# Substitutions in a nanobody against a DUF6916 protein

The target is a DUF6916 domain-containing protein from Undibacterium.

Target sequence: MNLSAELFQDHLQTSFFIPVQPEEKLELTLNAIQIRPEDQSPYHQFSLFFLCSDELQLQQGSYLLQHSNLPDMQLFLVPVANSGQTYTYQASFTIEKSQLG

Starting nanobody, numbered sequentially along the chain: QVQLQESGGGLVQAGGSLRLSCVASGRTIDNDNVVWFRQAPGKERKFVAAIDDEGTTYAESVKGRFTISRDNAKNTVHLQMNSLKPEDTAVYYCHSGNIPTGENYWGKGTQVTVSS

In silico complex, binder last:
């Protein structure tokens, strides 16, 4: 799998799911993708921002994320903002450009 | 209340240009992640271009032909579309999202039709 920001761009504003105990899933919406400028850099760097409107706040950690049109992924999520009961989580990526095909 | 309104669509021959505008009212979008999407009839919505405080990003199919820009004084984001092709025919939507607050809003779309 070529892991790049382009993999996620068509899935902006769609739902991702984290399985929780025992047959429940937490729903997150991919709200934004930020891509760092890549001039002269050997790295492709980007971040995904997910929204979740649930009473449960995820701790920082690694989670399995599922999407109907993408393979399952283990992503490290960091809570970075909240507004009311809506939480924003960030997943950040740094990928050597030589590994993008 | 917060509204996004797209304009600038229309009918144009292949090779032509159009300039779309997405104007916000009810909030300032100068720090938002603003994205243009397009959707052809019977197809899934596709990413076109985005602008945020880190810069601009383009779908491969539009690189070199489309330019996204921001005019914060007018609370507006533009999509300059050059060298248009029939494959660019779609309804174009803007979406504005604020990462810190999670607020997000859709425009109602503007039709772009590129004739061969």
């Amino acid at each position: 799998m070529n892991l790049s920001a382009e993999l996620f761009q068509d899935h902006l504003q769609t739902s991702f799911f984290i399985p929780v105990q025992p047959e429940e899933k937490l729903e997150l919406t991919l709200n934004a993708i930020q891509i760092r400028p890549e001039d002269q850099s050997p790295y492709h760097q980007f971040s995904l921002f997910f929204l979740c409107s649930d009473e449960l706040q995820l701790q920082q950690g690694s989670y399995l994320l599922q999407h109907s049109n993408l393979p399952d992924m283990q992503l490290f999520l960091v809570p970075v903002a909240n507004s009311g009961q809506t939480y924003t989580y960030q997943a950040s990526f740094t990928i050597e450009k030589s590994q993008l095909g | 209340q917060v509204q996004l309104q797209e304009s600038g669509g229309g009918l144009v021959q292949a090779g032509g240009s159009l300039r779309l505008s997405c104007v916000a009212s009810g909030r300032t979008i100068d720090n938002d992640n603003v994205v243009w999407f397009r959707q052809a009839p019977g197809k899934e919505r596709k990413f076109v271009a985005a602008i945020d405080d880190e810069g601009t990003t383009y779908a491969e199919s539009v690189k070199g032909r489309f330019t996204i820009s921001r005019d914060n004084a007018k609370n507006t984001v533009h999509l300059q579309m050059n060298s248009l092709k029939p494959e660019d025919t779609a309804v174009y939507y803007c979406h504005s999202g604020n990462i810190p607050t999670g607020e997000n809003y859709w425009g109602k779309g503007t039709q772009v039709t590129v004739s061969s």

All structures and binding outcomes described here were computed rather than measured.

## D52L and T57A

Combining D52L and T57A in CDR2 caused a large predicted loss against the starting nanobody, which served as the working design. The binder's Asp52 had only grazed target Ile33 and Gln34, while its Thr57 had rested against target Ile35. The variant could not be placed reliably on the target, and neither substitution could be blamed individually.

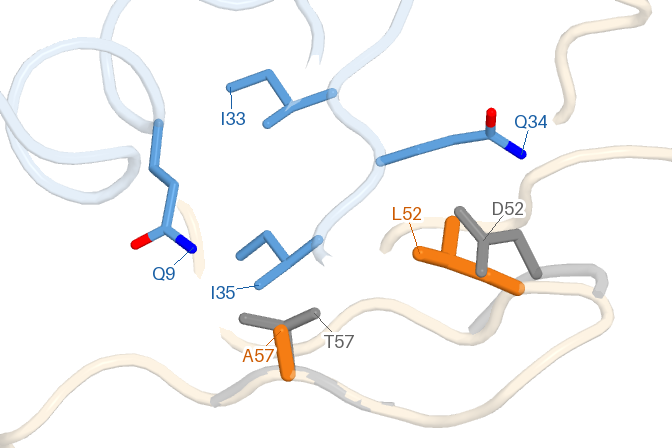
D52L and T57A laid onto the earlier pose near target Gln9, Ile33, Gln34 and Ile35, with old side chains gray, new ones orange and target residues blue. Here and below, any dashes link polar atoms that lie close in one sampled model; some don't hold up in repeat predictions, and the text doesn't count them.

## G102A

With G102A in CDR3, predicted binding was essentially unchanged. Glycine had brushed target Leu51, whereas alanine's methyl group packed against target Leu51 and Thr86. The binder also gained hydrogen bonds from its Thr101 backbone to target Ser83 and from its Asn104 to target Asn31, but its Val35 lost contact with target Leu12. These shifts may have offset one another, and the substitution was set aside.

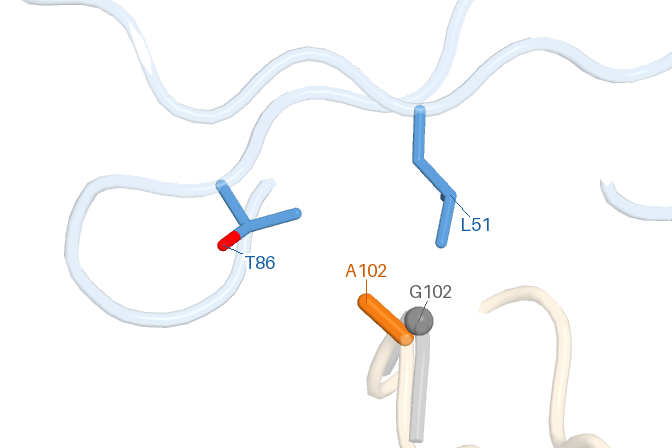
G102A beside target Leu51 and Thr86.

## T57Y

T57Y in CDR2 weakened predicted binding and was dropped. Tyrosine kept threonine's packing against target Ile35 and added a hydrogen bond to that residue's backbone, while the binder's Phe47 gained packing against target Asp10. The contacts did not explain the loss, though the bulky ring may have been awkward to accommodate.

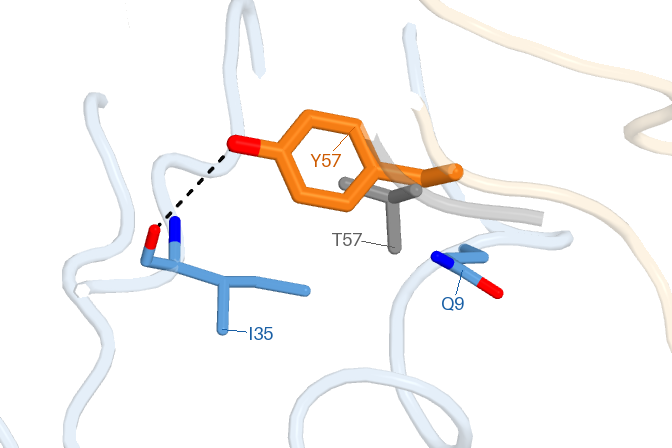
T57Y near target Gln9 and Ile35.

## I99Y

A large predicted loss followed I99Y in CDR3. Isoleucine had packed against target Ala32, Gln34 and Phe49, with its backbone hydrogen-bonded to target Thr88. Tyrosine left no dependable model of the complex, suggesting that this mostly nonpolar patch suited a compact, branched side chain better than a long aromatic one. Isoleucine stayed.

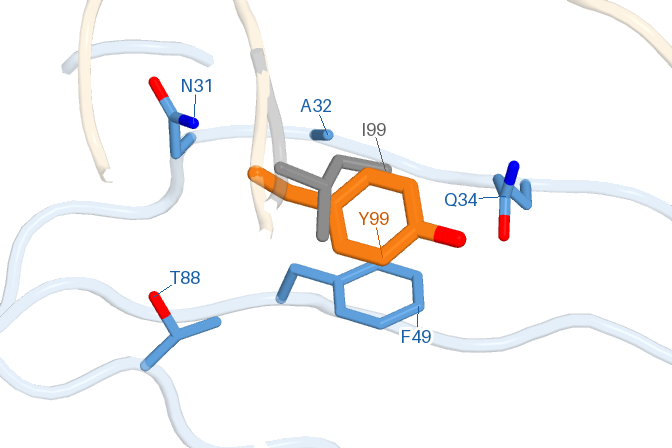
I99Y laid onto the earlier pose among target Asn31, Ala32, Gln34, Phe49 and Thr88.

## D52E and D53S

Predicted binding was weaker with D52E and D53S in CDR2, and the pair was discarded. The longer Glu52 packed against target Gln34, which aspartate had only skimmed, and the binder's Phe47 gained packing against target Asp10. However, Ser53 lacked the hydrogen bond that Asp53 had made to the same glutamine. Shortening position 53 or lengthening position 52 could have been responsible.

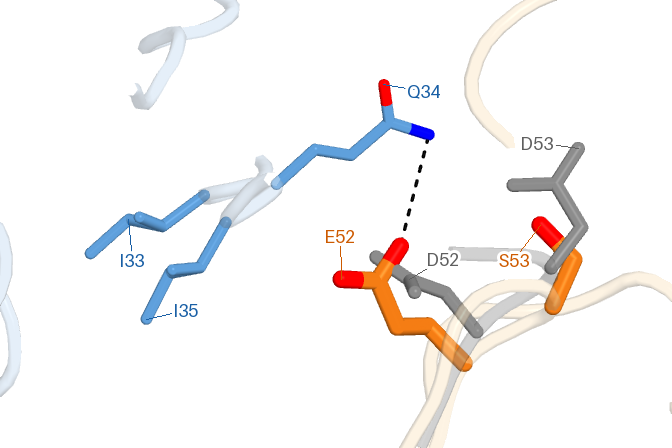
D52E and D53S beside target Ile33, Gln34 and Ile35.

## I99K and T101I

The CDR3 pair I99K and T101I produced a large predicted loss and was not kept. The binder's Thr101 had made only glancing contact with target Ser83, whereas Ile99 had been well packed. The new binding position was uncertain. Putting a charge against target Ala32 and Phe49 was a plausible cost, although lysine was not tested alone.

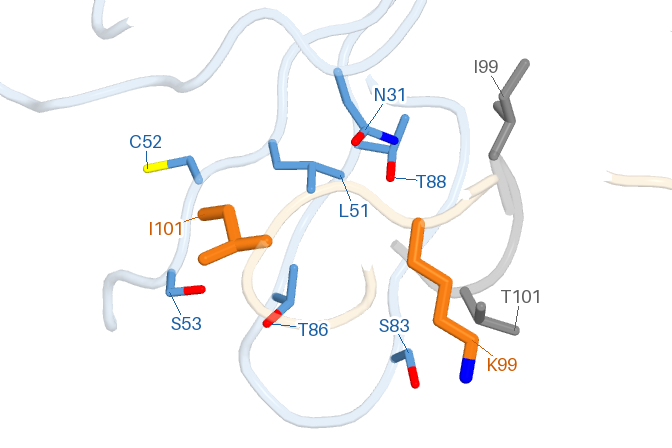
I99K and T101I laid onto the earlier pose near target Asn31, Leu51, Ser83, Thr86 and Thr88.

## N33T and N104T

N33T in CDR1 with N104T in CDR3 made predicted binding much weaker, so neither was retained. The binder's Asn33 had packed against target Ala32, but threonine found no consistent partner. At position 104, light contacts with target Gln13 and Asn31 persisted while the one with target Leu51 disappeared. Either threonine might have fitted poorly, since it branches closer to the backbone than asparagine.

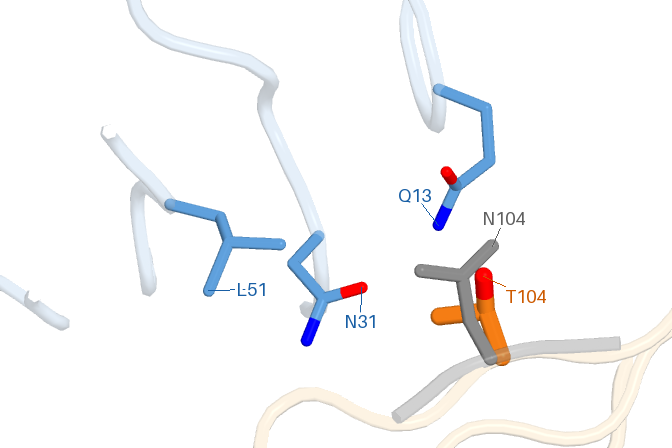
N104T near target Gln13, Asn31 and Leu51.

## D52E and G102N

Pairing D52E in CDR2 with G102N in CDR3 led to a large predicted loss, and both were rejected. The original residues had lain at the edge of contact, Asp52 by target Ile33 and Gln34, and Gly102 by target Leu51. With no trustworthy arrangement for the variant, crowding by the larger side chains remained only a possibility.

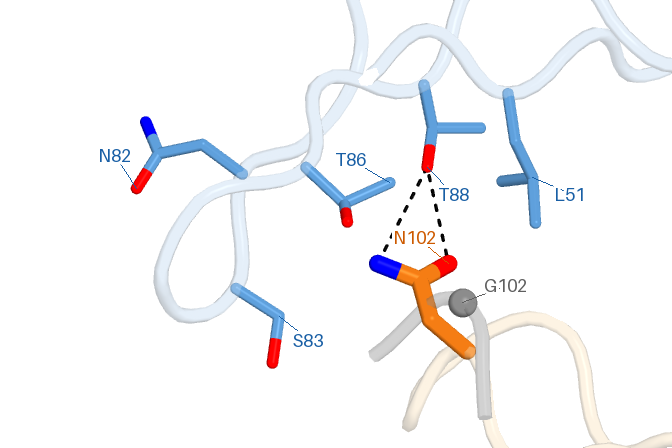
G102N near target Leu51, Asn82, Ser83, Thr86 and Thr88.

## N104D

On its own, N104D in CDR3 gave much weaker predicted binding. Asparagine had lightly touched target Gln13, Asn31 and Leu51. Aspartate packed against the glutamine alone, and the binder's Phe47 gained packing against target Asp10. Because the two side chains are similar in shape, the loss suggested a need for asparagine's neutral amide, which can donate hydrogen bonds. Asn104 was preserved.

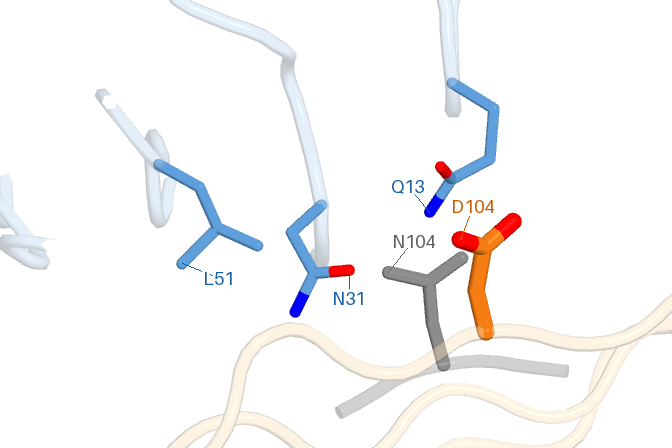
N104D near target Gln13, Asn31 and Leu51.

## G102R and N104G

G102R and N104G in CDR3 brought a large predicted loss and went no further. Both original residues had grazed target Leu51, and the variant had no credible placement. Arginine added bulk and charge where there had been no side chain, while glycine removed the amide near target Gln13 and Asn31. Either could have disturbed the loop.

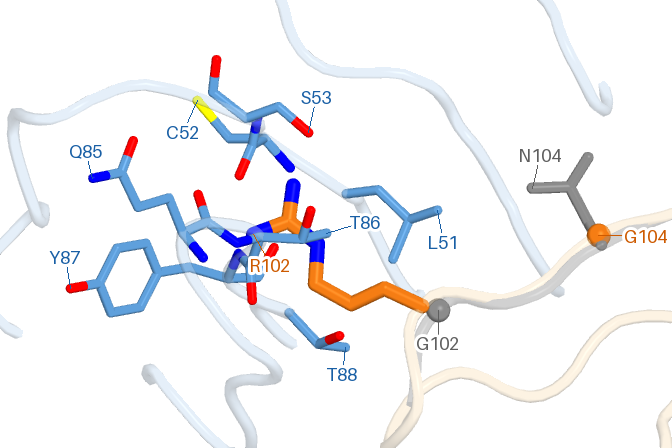
G102R and N104G laid onto the earlier pose near target Leu51, Ser53, Gln85, Thr86 and Thr88.

## D30E and N98D

D30E in CDR1 and N98D in CDR3 made little difference to predicted binding and were not adopted. Binder position 30 had no lasting target contact with either acid, and position 98 only brushed target Asn31 before and after. Both sites seemed peripheral enough to tolerate these conservative substitutions.

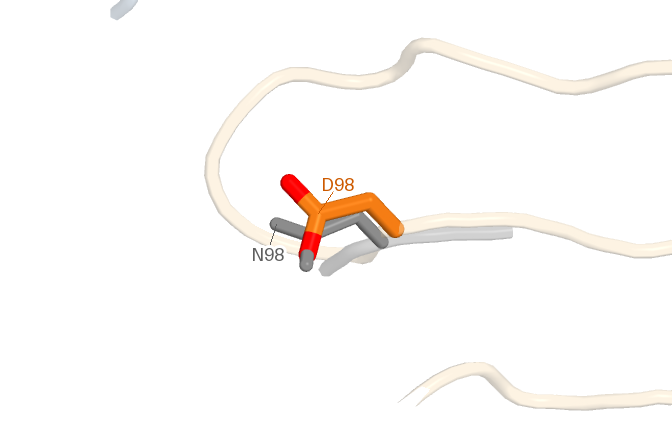
N98D, with no target residue close enough to be drawn.

## N33H and T101V

The variant carrying N33H in CDR1 and T101V in CDR3 showed a predicted loss and was abandoned. His33 kept asparagine's packing against target Ala32 and added a hydrogen bond to the backbone of target Ile33. Val101 grazed target Leu51 and Thr88 as well as Ser83, threonine's former neighbor.

The binder's Pro100 also gained packing against target Ala81 and a backbone hydrogen bond to target Thr88, and its Asn104 bonded to target Asn31. This richer set of contacts did not account for the outcome.

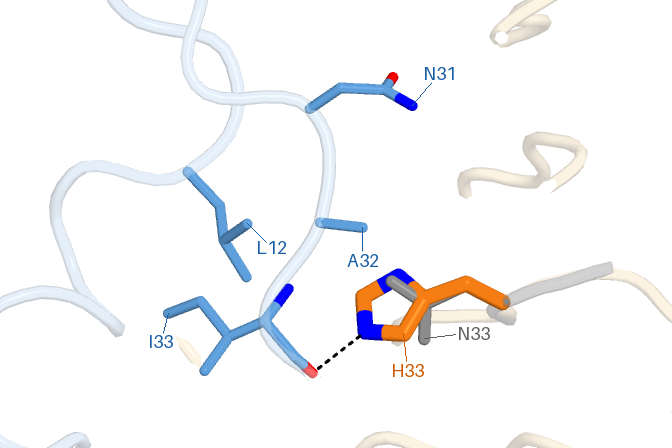
N33H near target Leu12, Asn31, Ala32 and Ile33.

## I99M and N104K

Predicted binding fell sharply with I99M and N104K in CDR3, leaving the working design as it was. No convincing complex emerged. Methionine kept the hydrophobicity, but not the branching, that Ile99 had offered target Ala32 and Phe49, while lysine replaced the neutral amide near target Asn31 with a charge. Each position had already proved sensitive alone, so either could have contributed.

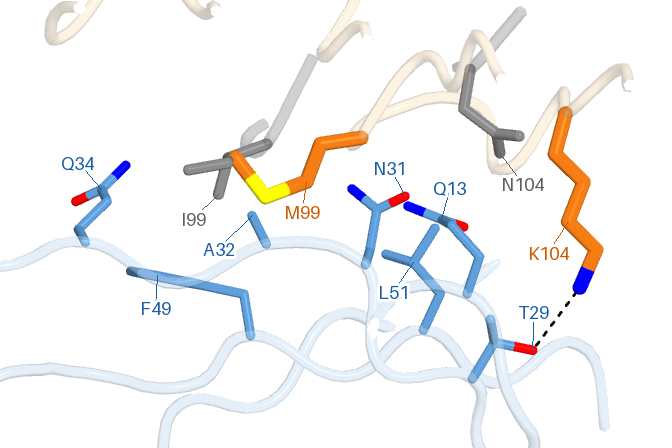
I99M and N104K near target Gln13, Asn31, Ala32, Gln34, Phe49 and Leu51.

## N33D and E54L

N33D in CDR1 and E54L in CDR2 yielded a predicted gain, and this variant became the working design. Asp33 lightly touched target Ala32 and Gln34, where asparagine had packed against the alanine. Leu54 packed against target Gln34, as glutamate had. Leucine may have covered that surface without the cost of partly burying a charge, but the gain belonged to the pair.

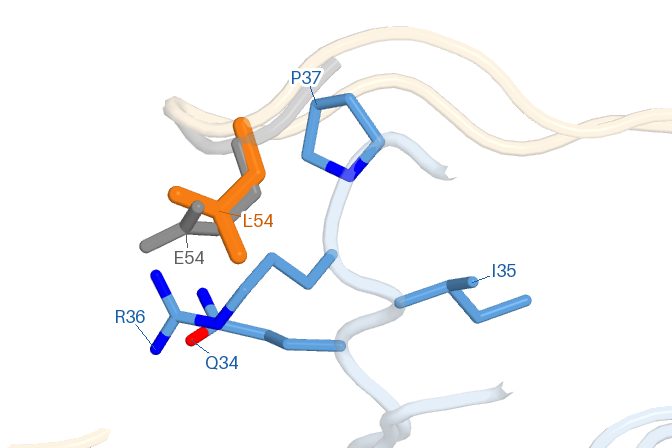
E54L beside target Gln34, Ile35, Arg36 and Pro37.

## T57I and N104T

T57I in CDR2 together with N104T in CDR3 resulted in a large predicted loss, and neither was carried forward. The binder's Thr57 had leaned on target Ile35, and its Asn104 had lain near target Gln13 and Asn31. The variant's placement was unreliable. Its outcome matched the earlier losses on enlarging position 57 or replacing Asn104, without distinguishing between them.

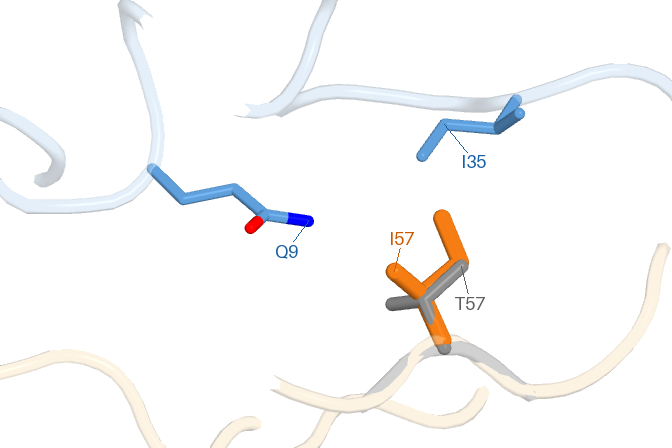
T57I laid onto the earlier pose near target Gln9 and Ile35.

## L54V

Predicted binding became weaker with L54V in CDR2. Leucine had packed against target Gln34, whereas the shorter valine packed against target Pro37 instead. Hydrophobicity alone therefore seemed insufficient, and leucine's reach or shape probably mattered. The working design kept Leu54.

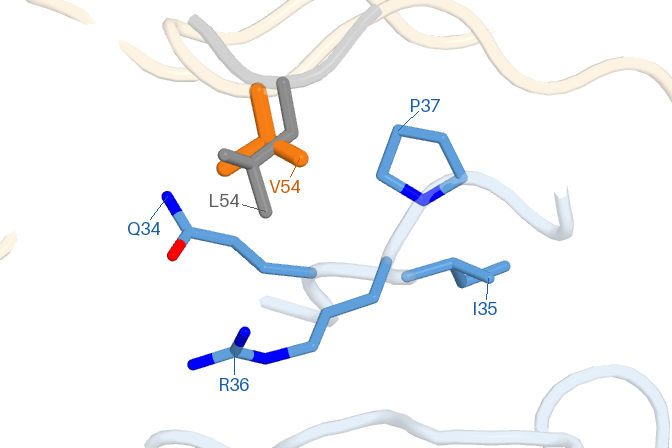
L54V beside target Gln34, Ile35, Arg36 and Pro37.

## D52Q and L54I

Introducing D52Q and L54I in CDR2 caused a large predicted loss, and both were dropped. Gln52 turned aspartate's faint contacts into a hydrogen bond to the backbone of target Ile33 and packing against target Gln34. Ile54 packed against that glutamine as leucine had, but the binder's Asp53 lost its hydrogen bond to it. The loop may have fitted less well overall, though the contacts offered no clear cause.

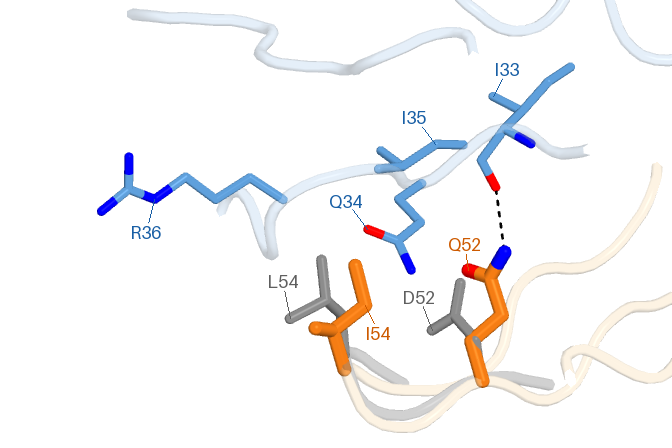
D52Q and L54I near target Ile33, Gln34, Ile35 and Arg36.

## D53E

D53E in CDR2 strengthened predicted binding and joined the working design. Aspartate had hydrogen-bonded to target Gln34, while the longer glutamate only brushed it, and the binder's neighboring Asp52 now packed against that glutamine. The loop may have settled more favorably while keeping its charge. Evidently the hydrogen bond from position 53 was dispensable in this setting.

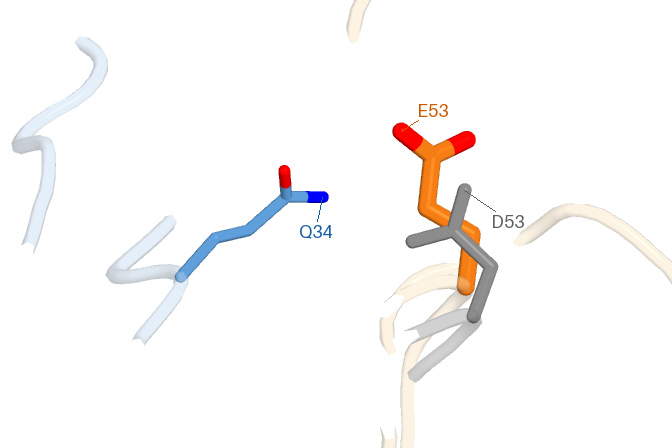
D53E beside target Gln34.

## T57S and G102A

T57S in CDR2 with G102A in CDR3 gave a predicted gain, and both entered the working design. Serine, lacking threonine's methyl group, exchanged packing against target Ile35 for light contact with it and target Gln9. Ala102 again packed against target Leu51 and Thr86, going beyond glycine's faint touch. The binder's Thr101 backbone gained a hydrogen bond to target Ser83, while its Ile99 backbone lost the one to target Thr88.

G102A alone had been neutral in the starting nanobody. The gain could thus have come from serine, from the combination, or from alanine acting differently in the updated design.

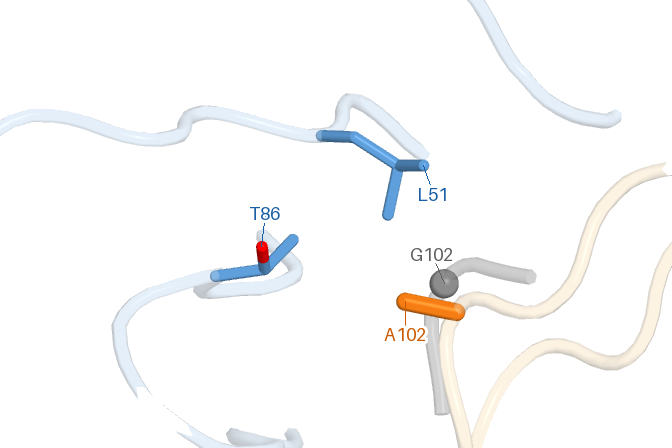
G102A beside target Leu51 and Thr86.

## The final design

The best design carried N33D, D53E, E54L, T57S and G102A. Its predicted binding was much stronger than that of the starting nanobody, and its interface was modelled with confidence.

Final sequence: QVQLQESGGGLVQAGGSLRLSCVASGRTIDNDDVVWFRQAPGKERKFVAAIDELGTSYAESVKGRFTISRDNAKNTVHLQMNSLKPEDTAVYYCHSGNIPTAENYWGKGTQVTVSS

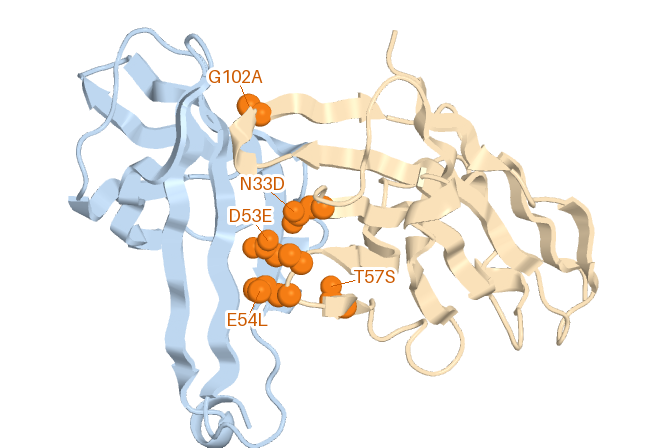
The final complex, with the target pale blue, the binder pale orange and the side chains that differ from the start as orange spheres.

## What the predictions favored for this target

The nanobody framework carried one side of the modelled interface. Its hydrophobic Phe37 and Phe47, with Val35 of CDR1, covered target Leu12. Phe47 also packed against target Gln9 and made a backbone hydrogen bond to target Asp10, which formed a salt bridge with the binder's Lys46. The binder's Trp106, with His95 of CDR3, lay against target Gln13. These positions were never varied, so their best side chains remained untested.

Around target Gln34, the predictions favored acidic residues alongside a leucine. In the final binder, Asp33 hydrogen-bonded to that glutamine, Asp52 packed against it, and Leu54 covered both it and target Ile35. Glutamate was preferred to aspartate at binder position 53, and leucine to valine at 54. Position 57 appeared to suit a small hydroxyl-bearing side chain.

In CDR3, the predictions favored the branched, hydrophobic Ile99 against target Ala32 and Phe49, and the neutral Asn104 despite its light contacts. A small alanine at 102 fitted against target Leu51 and Thr86, while the Thr101 backbone bonded to target Ser83.

The predictions argued against replacing the binder's Ile99 or Asn104, or placing tyrosine at 57. Replacing its Asp52 or going larger than alanine at 102 also accompanied predicted losses, though only in paired substitutions. Extra contacts alone were a poor guide, since several variants gained hydrogen bonds and still had weaker predicted binding.